# Mutating an antibody Fv against a Crinkler effector domain protein

The target is the Crinkler effector protein N-terminal domain-containing protein from Glomeraceae.

Target sequence: MSTVGMPIRLWCLVRGCSSAFKVVIGDGNDIDDLKEAISNKLPNDVKAIQLVLWRVNIDQSQIKATSIDDILNDEDKLEISGLTIGEAFPSIEGNNVRVIVEVPVFAEQPSASGK

Starting Fv, with its heavy chain (HC) and light chain (LC) each numbered sequentially: VH: QVQLQQSDAELVKPGASVKISCKASGYTFTVLDIHWVKQKPEQGLEWIGYINLDDGNTKYNEKFKGKATLTADKSSSTAYMQLNSLTSEDSAVYFCKMYPFDYWGQGTTLTVSS VL: DIVMTQSQKFMSTSLGNRVSVTCKASQNVHKNLAWFQQKPGQSPKTLIYSASIRLSGVPDRFTGSGSGTDFTLTINNVQSEDLAEYFCQQDLRQQFTFGGGTKLEIK

The predicted pose of the binder on its target:
């Protein structure tokens, strides 16, 4: 995946996990590009198309104190594939978590036998 | 493919300590949490706590504070659980699990016997 | 702490029947509820997460339903390999508690 526009650091958290992780992505890249960048940080059997992303703004020191379920709104779900990162996140400062990542379907790696 | 490999079964005396390992392989990043679960014979499951392999961030079930200590070695992708001051109530199978995915270790049987 | 209660410790049924395993939370957990299957001598296996979402490779005869405090795992057309213990687990706000389990016997 190529970087389009100005590179930014976007902090992500898998729903239910305790520690955020960073992806570097261009502000001209779109949500599909973001899903791909995130999927590269997850187990190999997780596909980018499976990811559900929400826009949030959580101070990293508050991750354990924050009820993720209470702050996720349908309007913050990043569903528009062509939306750019710059449009979705017009202002990013510091290291706040800006994306919650959910994998609704856990995919197992198929056994390679007799094929 | 992701695999969690736990250390072998242990037979120990009361009052001793034991350290159980859980090695993650087939996954090059450690952004997910490793959870530890206790199962006594013929009983249900109890959550002990979790540790993040990357930064060592932990949380414990209050029932297990002082009993269990969770540590990690990021370079080997290995989580550890130390159990102290063992009694027969600590005899159980202990599992590790990579949350939120369905990757479980095979279990480590601990037997505390005089 | 959130207490998860499975009031049925044992259930007995026949092949081909439909069974329902119930789970009650002491507080609202929304849809933060998973179901696990454990066969004797094996590690637990996740069947359902988010109350109703079946994991890949889990037969469609397993369905999860409910939200809030009352949850049900339904097994349609029970097969001999369904002989196992079934646990619910809530994971709201990084608090992880299990129900006491329900052992399914096939007669």

All structures and binding effects here are computed rather than measured, so they may be mistaken.

## Design 1

What does HC Tyr27Trp do to predicted binding?

Result: It ranks about level with the parent sequence, the best design so far, which is kept. In CDR-H1, tyrosine hydrogen-bonds to the backbone of target Lys41 and lies against Leu42 and Pro43. Tryptophan keeps only the Pro43 contact, but the neighboring HC Gly26 gains a backbone hydrogen bond to target Asn44, which may compensate.

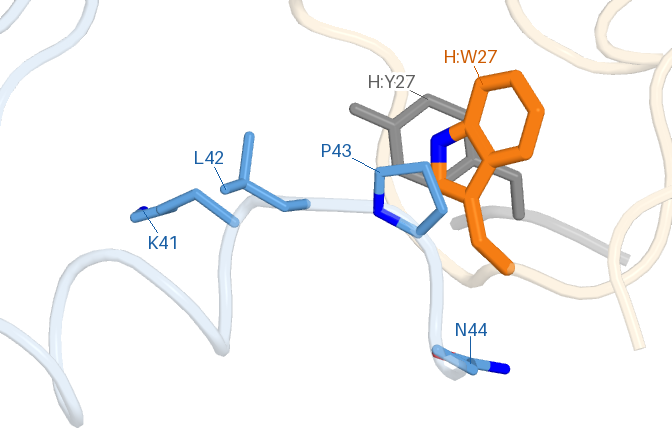
HC Tyr27Trp, with the old side chain gray, the new one orange, and target Lys41, Leu42, Pro43 and Asn44 blue. These views use one predicted model apiece and draw its polar contacts as dashes; the discussion ignores those that don't recur across predictions.

## Design 2

How does HC Leu32Phe + LC Ser56Ile fare?

Result: The calculation strongly disfavors the pair and finds no reliable bound arrangement. In the parent sequence, HC Leu32 nestles against target Val14 and Pro43, while LC Ser56 only grazes the target from Val105 to Glu108. A rigid phenyl ring may crowd the leucine's site, but either mutation could be responsible.

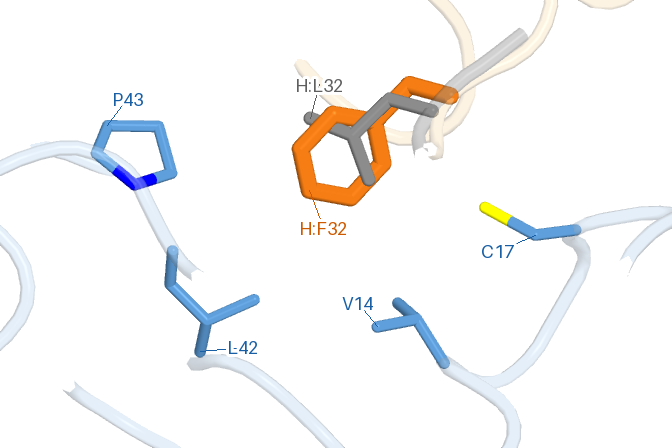
HC Leu32Phe beside target Val14, Cys17, Leu42 and Pro43.

## Design 3

What follows from HC Val31Glu + HC Asp102Val?

Result: Predicted binding is much weaker, and the Fv's placement becomes uncertain. HC Val31 rests on target Phe21, a nonpolar partner that probably suits a carboxylate poorly. HC Asp102 has no lasting target contact in the parent sequence, though replacing it could alter the shape of CDR-H3.

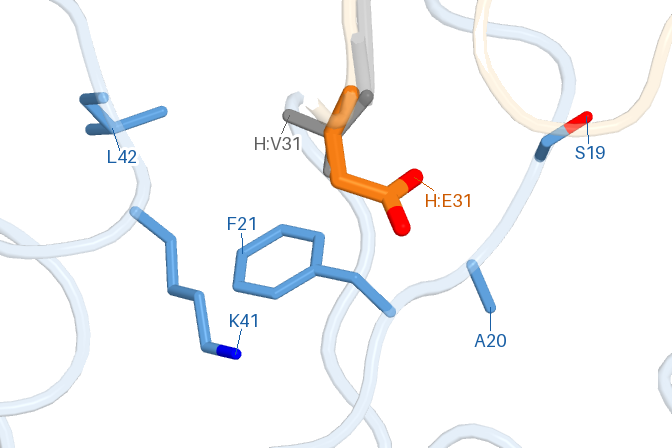
HC Val31Glu overlaid on the parent's pose, near target Ser19, Phe21 and Lys41.

## Design 4

How does HC Asp33Tyr compare with the parent sequence?

Result: It ranks far lower, with no dependable model of the complex. This CDR-H1 aspartate touches target Cys17 and hydrogen-bonds to both the backbone and the side chain of Ser18. A compact carboxylate suits such closely spaced donors, and a long aromatic side chain probably cannot reproduce that geometry.

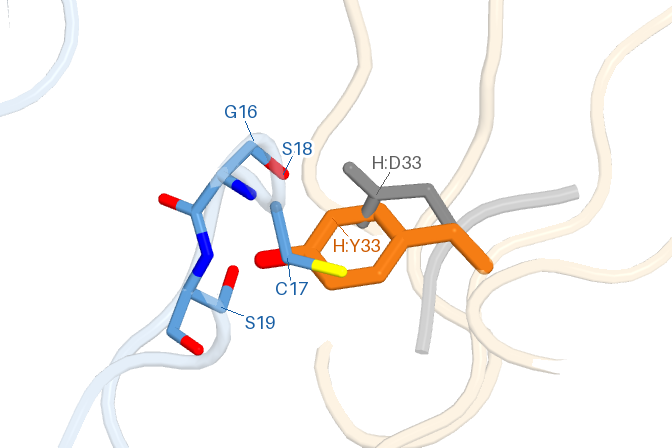
HC Asp33Tyr superimposed on the parent's pose, with target Gly16 through Ser19.

## Design 5

What is the effect of HC Tyr27Ile + HC Asn52Ile?

Result: This design is predicted to bind far more weakly, and its contacts cannot be assigned with confidence. Isoleucine cannot make the hydrogen bond from HC Tyr27 to the target Lys41 backbone. In CDR-H2, it also replaces the amide lying against target Ser19 with a branched hydrocarbon. Either loss of polarity could contribute.

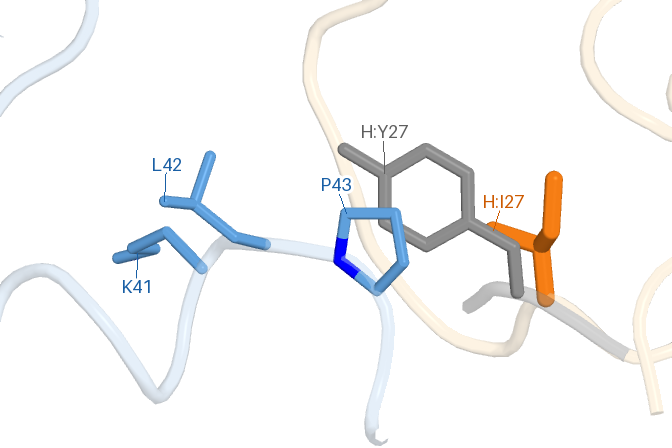
HC Tyr27Ile placed on the parent's pose, beside target Lys41, Leu42 and Pro43.

## Design 6

Where does HC Asp33Thr + HC Thr58Val rank?

Result: It ranks much lower and yields no convincing complex. Threonine lacks the carboxylate with which HC Asp33 holds target Ser18. HC Thr58 bonds to target Lys64 through its backbone, which valine could in principle also do. Position 33 is thus the likelier cause, although the pair does not isolate it.

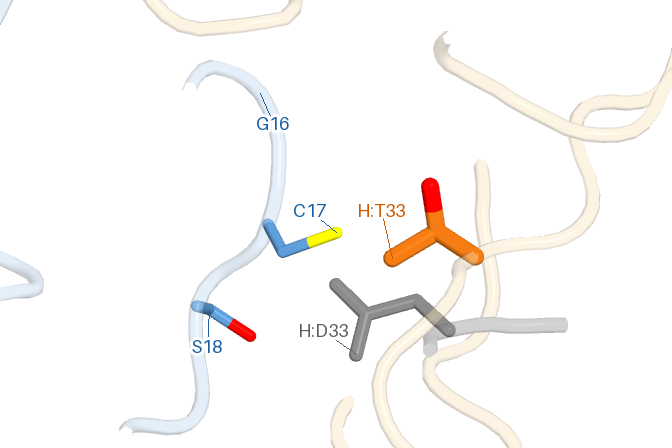
HC Asp33Thr next to target Gly16, Cys17 and Ser18.

## Design 7

What happens with HC Asn57Ser?

Result: Predicted binding is weaker. The CDR-H2 asparagine bridges target Ser18 and Lys64 with hydrogen bonds, whereas serine only brushes them and seems too short to span the gap. Its neighbors lose contacts too: HC Asn52 with target Ser19, and the HC Thr58 backbone with target Lys64.

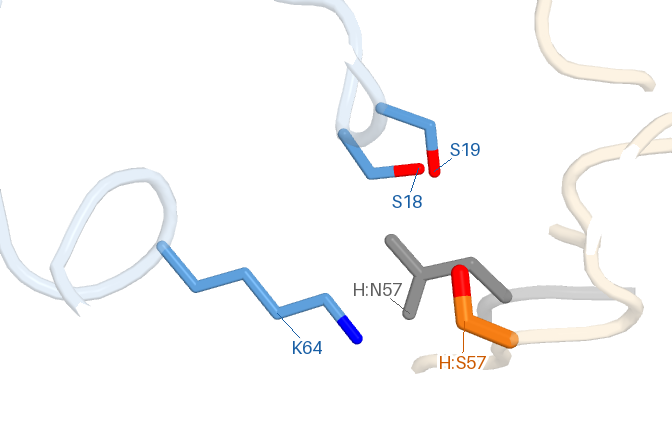
HC Asn57Ser with target Ser18, Ser19 and Lys64.

## Design 8

How does the calculation respond to LC Arg93Ser?

Result: The ranking is essentially unchanged, and the parent sequence stays. The CDR-L3 arginine hydrogen-bonds to target Ser67 and forms a salt bridge with Asp70, while serine makes no persistent contact. Such polar pairings may earn little once the cost of shedding water and ordering a flexible side chain is paid.

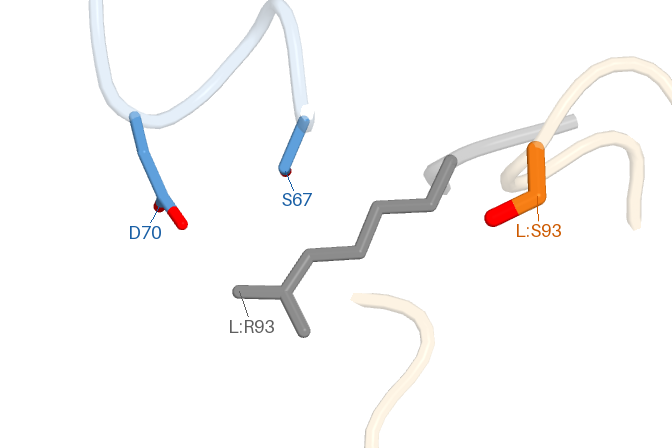
LC Arg93Ser near target Ser67 and Asp70.

## Design 9

How does HC Phe101Leu + LC Leu55Ala fare?

Result: The pair is predicted to bind much more tightly and becomes the parent sequence. In CDR-H3, leucine covers the same nonpolar patch as phenylalanine: target Pro43, Val46 and Val103. In CDR-L2, Leu55 only skims target Phe106, whereas alanine sits against Val105.

Target Val105 also gains packing from LC Thr46 and a backbone-to-backbone hydrogen bond with LC Ser56. HC Leu32 now reaches target Leu42, while the LC Arg93 salt bridge disappears. The smaller side chains may let the target settle closer, but neither mutation can be credited alone.

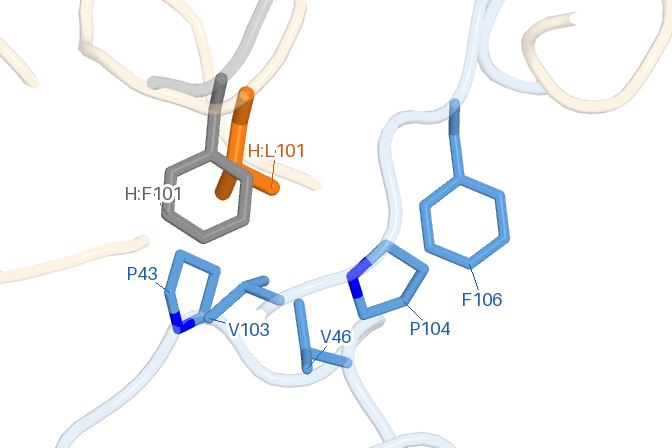
HC Phe101Leu among target Pro43, Val46, Val103, Pro104 and Phe106.

## Design 10

What does HC Val31Met + LC Ser50Asn do?

Result: The calculation disfavors it. Methionine keeps valine's contacts with target Phe21 and Lys41, and LC Asn50 turns a glancing approach to target Glu102 into a hydrogen bond. However, HC Leu32 loses target Leu42. The longer methionine may shift CDR-H1, and the added hydrogen bond does not rescue the pair.

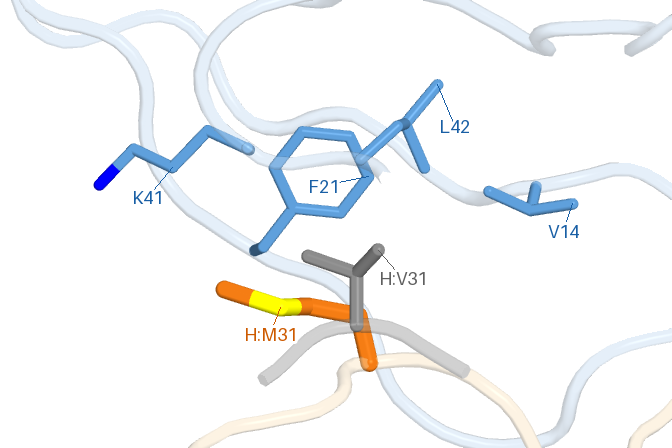
HC Val31Met beside target Val14, Phe21, Lys41 and Leu42.

## Design 11

Where does HC Tyr99Ser rank?

Result: It ranks about the same as the parent sequence and is not adopted. The CDR-H3 tyrosine lies over target Gly16 and Cys17, while serine scarcely reaches Cys17. LC His30 loses its packing with target Asp69, and LC Gln94 its bond to the target Cys17 backbone. HC Leu32 gains contact with that cysteine, perhaps offsetting the losses.

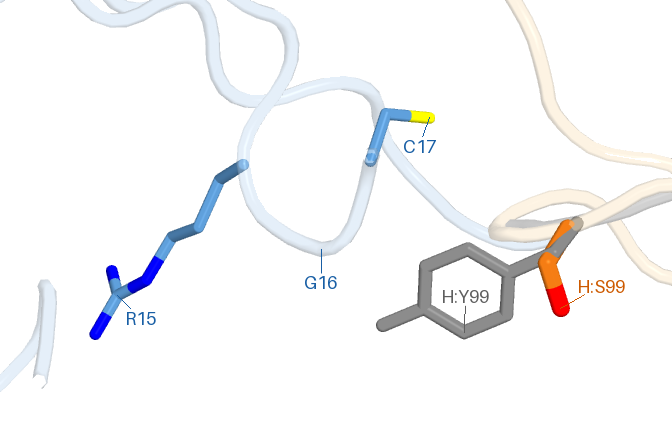
HC Tyr99Ser with target Arg15, Gly16 and Cys17.

## Design 12

What comes of HC Val31Asp + HC Asn57Val?

Result: Predicted binding is far weaker, and no trustworthy pose emerges. Aspartate puts a charge where HC Val31 meets target Phe21 and Lys41, and valine cannot supply the hydrogen bonds from HC Asn57 to target Ser18. Both mutations are plausible liabilities, despite the nearby lysine's positive charge.

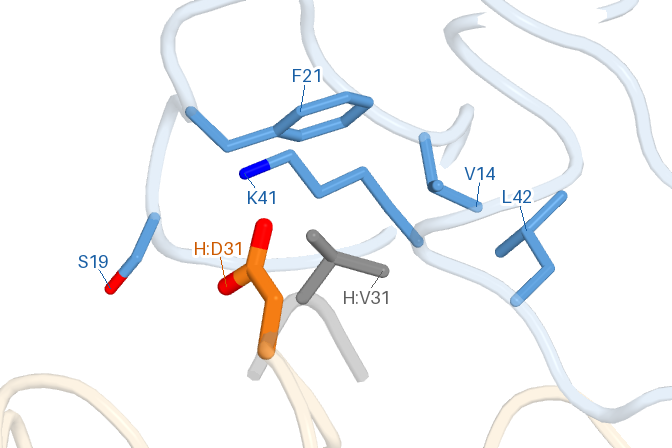
HC Val31Asp overlaid on the parent's pose, near target Val14, Phe21 and Lys41.

## Design 13

What is the effect of LC Asp91Ser?

Result: The calculation favors it, and it is carried forward in the parent sequence. Neither side chain at this CDR-L3 position holds a steady target contact. Elsewhere, LC Gln94 gains a hydrogen bond to the target Gly16 backbone, HC Tyr103 meets target Glu108, and LC Gly41 pairs backbones with target Ser113. The benefit appears indirect, and the contacts do not reveal how it arises.

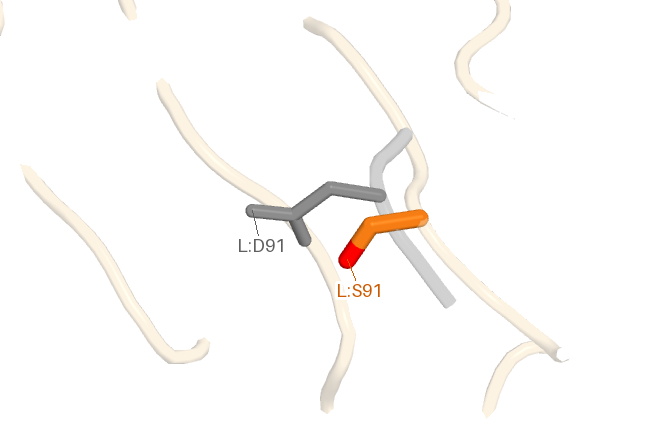
LC Asp91Ser, with no target residue near enough to be drawn.

## Design 14

How does HC Val31Trp compare with the parent sequence?

Result: It is predicted to bind much more weakly. Tryptophan still touches target Phe21 and Lys41, but HC Tyr27 stops packing against target Lys41 and Leu42, and HC Leu32 also loses Leu42. The bulky indole probably displaces its CDR-H1 neighbors. The salt bridge from LC Arg93 to target Asp70 returns without making up the difference.

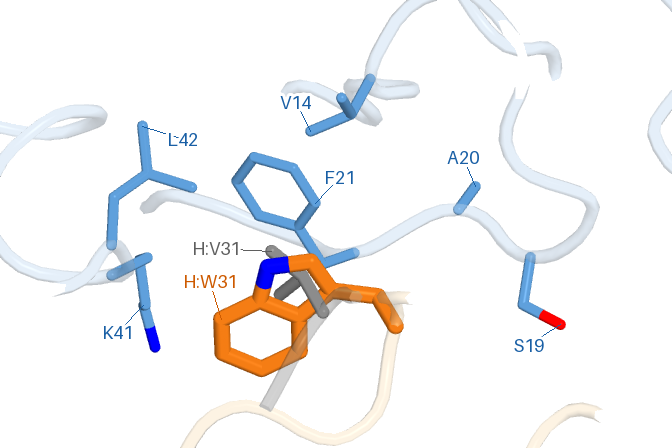
HC Val31Trp among target Val14, Phe21, Lys41 and Leu42.

## Design 15

What happens with HC Val31Leu + LC Tyr49Ile?

Result: This pair ranks far lower. HC Leu31 adds target Leu42 to valine's contacts, but HC Leu32 loses it, as with methionine and tryptophan at position 31. In the LC framework, isoleucine hardly reaches target Val105, against which tyrosine rests. The contacts of HC Tyr103 with target Glu108 and LC Gly41 with target Ser113 also vanish. Either mutation may contribute.

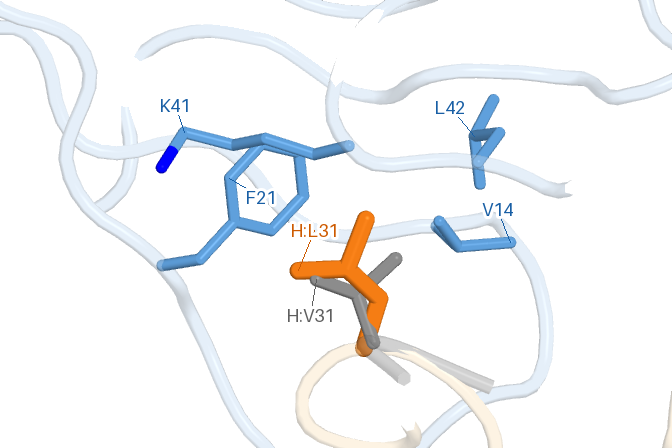
HC Val31Leu next to target Val14, Phe21, Lys41 and Leu42.

## Design 16

What does HC Pro100Thr do to predicted binding?

Result: It is strongly disfavored by the calculation. Both residues touch target Val14, so the local contact does not explain the drop. Farther away, HC Leu32, HC Tyr103 and LC Gly41 lose target Leu42, Glu108 and Ser113, respectively. Proline restricts the backbone and may hold CDR-H3 in a shape that supports the wider interface.

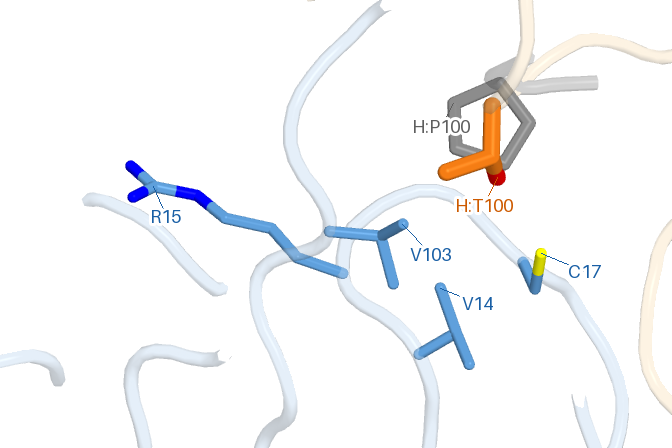
HC Pro100Thr with target Val14, Arg15, Cys17 and Val103.

## Design 17

How does HC Asn57Thr + LC Tyr49Phe fare?

Result: Predicted binding is weaker. Threonine gives up the hydrogen bonds from HC Asn57 to target Ser18 and Lys64, whereas LC Phe49 preserves the packing against target Val105. HC Tyr103 and LC Gly41 again lose target Glu108 and Ser113. The resemblance to HC Asn57Ser points toward position 57, without clearing the LC mutation.

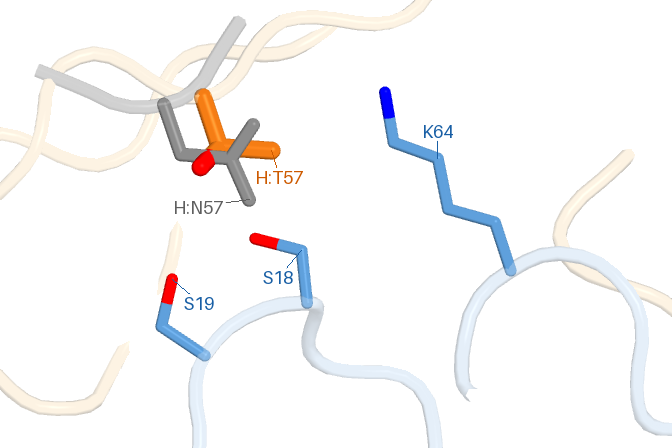
HC Asn57Thr beside target Ser18, Ser19 and Lys64.

## Design 18

What follows from HC Tyr27Phe?

Result: The design ranks lower than the parent sequence. Without its hydroxyl, the ring loses the hydrogen bond to the target Lys41 backbone and its packing with Lys41 and Leu42, keeping only Pro43. HC Val2 also leaves target Pro43. The hydroxyl probably helps seat the ring. Tryptophan loses the same bond at no evident cost in Design 1, but in a different parent sequence and with a new bond nearby.

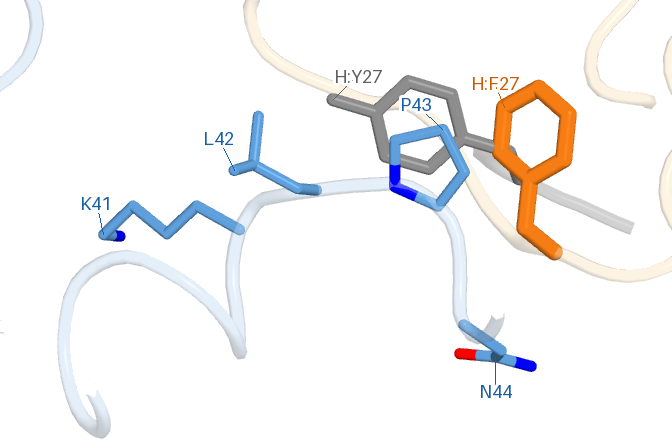
HC Tyr27Phe near target Lys41, Leu42, Pro43 and Asn44.

## What the predictions favor for this target

The best overall is Design 13, which carries HC Phe101Leu + LC Leu55Ala + LC Asp91Ser. It is predicted to bind much more tightly than the starting Fv, with a confidently modeled interface.

Final sequence: VH: QVQLQQSDAELVKPGASVKISCKASGYTFTVLDIHWVKQKPEQGLEWIGYINLDDGNTKYNEKFKGKATLTADKSSSTAYMQLNSLTSEDSAVYFCKMYPLDYWGQGTTLTVSS VL: DIVMTQSQKFMSTSLGNRVSVTCKASQNVHKNLAWFQQKPGQSPKTLIYSASIRASGVPDRFTGSGSGTDFTLTINNVQSEDLAEYFCQQSLRQQFTFGGGTKLEIK

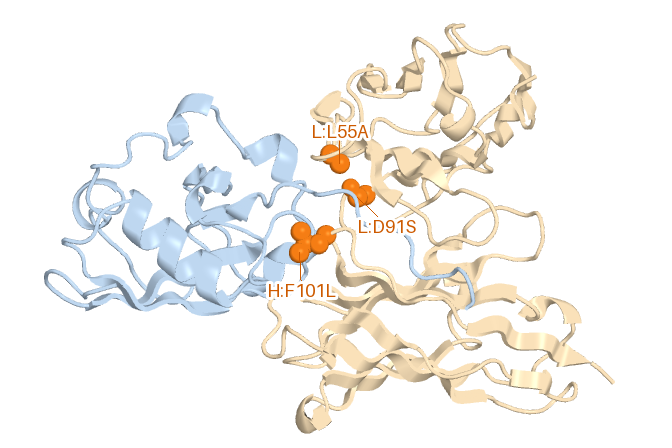
The whole final complex, with the target pale blue, the Fv pale orange and the side chains that differ from the start as orange spheres.

The predictions favor moderately sized nonpolar side chains against target Val14, Leu42, Pro43, Val46 and Val103, supplied by HC Leu32, Pro100 and Leu101. Beside them, HC position 31 does best as a compact valine against target Phe21, and HC Tyr27 offers both a ring and a hydrogen bond donor to the target's Lys41 to Pro43 stretch.

Around target Ser18 and Lys64, the preference is for polar groups of suitable reach, namely HC Asp33 and Asn57. Target Val105 is best accommodated by an aromatic LC residue 49 and a small LC Ala55, the latter tested only together with HC Leu101. Serine is favored over aspartate at LC position 91, while HC Tyr99 and LC Arg93 each tolerate serine.

The calculations argue against tryptophan at HC 31, tyrosine at HC 33, serine at HC 57, threonine at HC 100 and phenylalanine at HC 27. Other larger or acidic residues at HC 31 also look unpromising, though they appear only in paired mutations.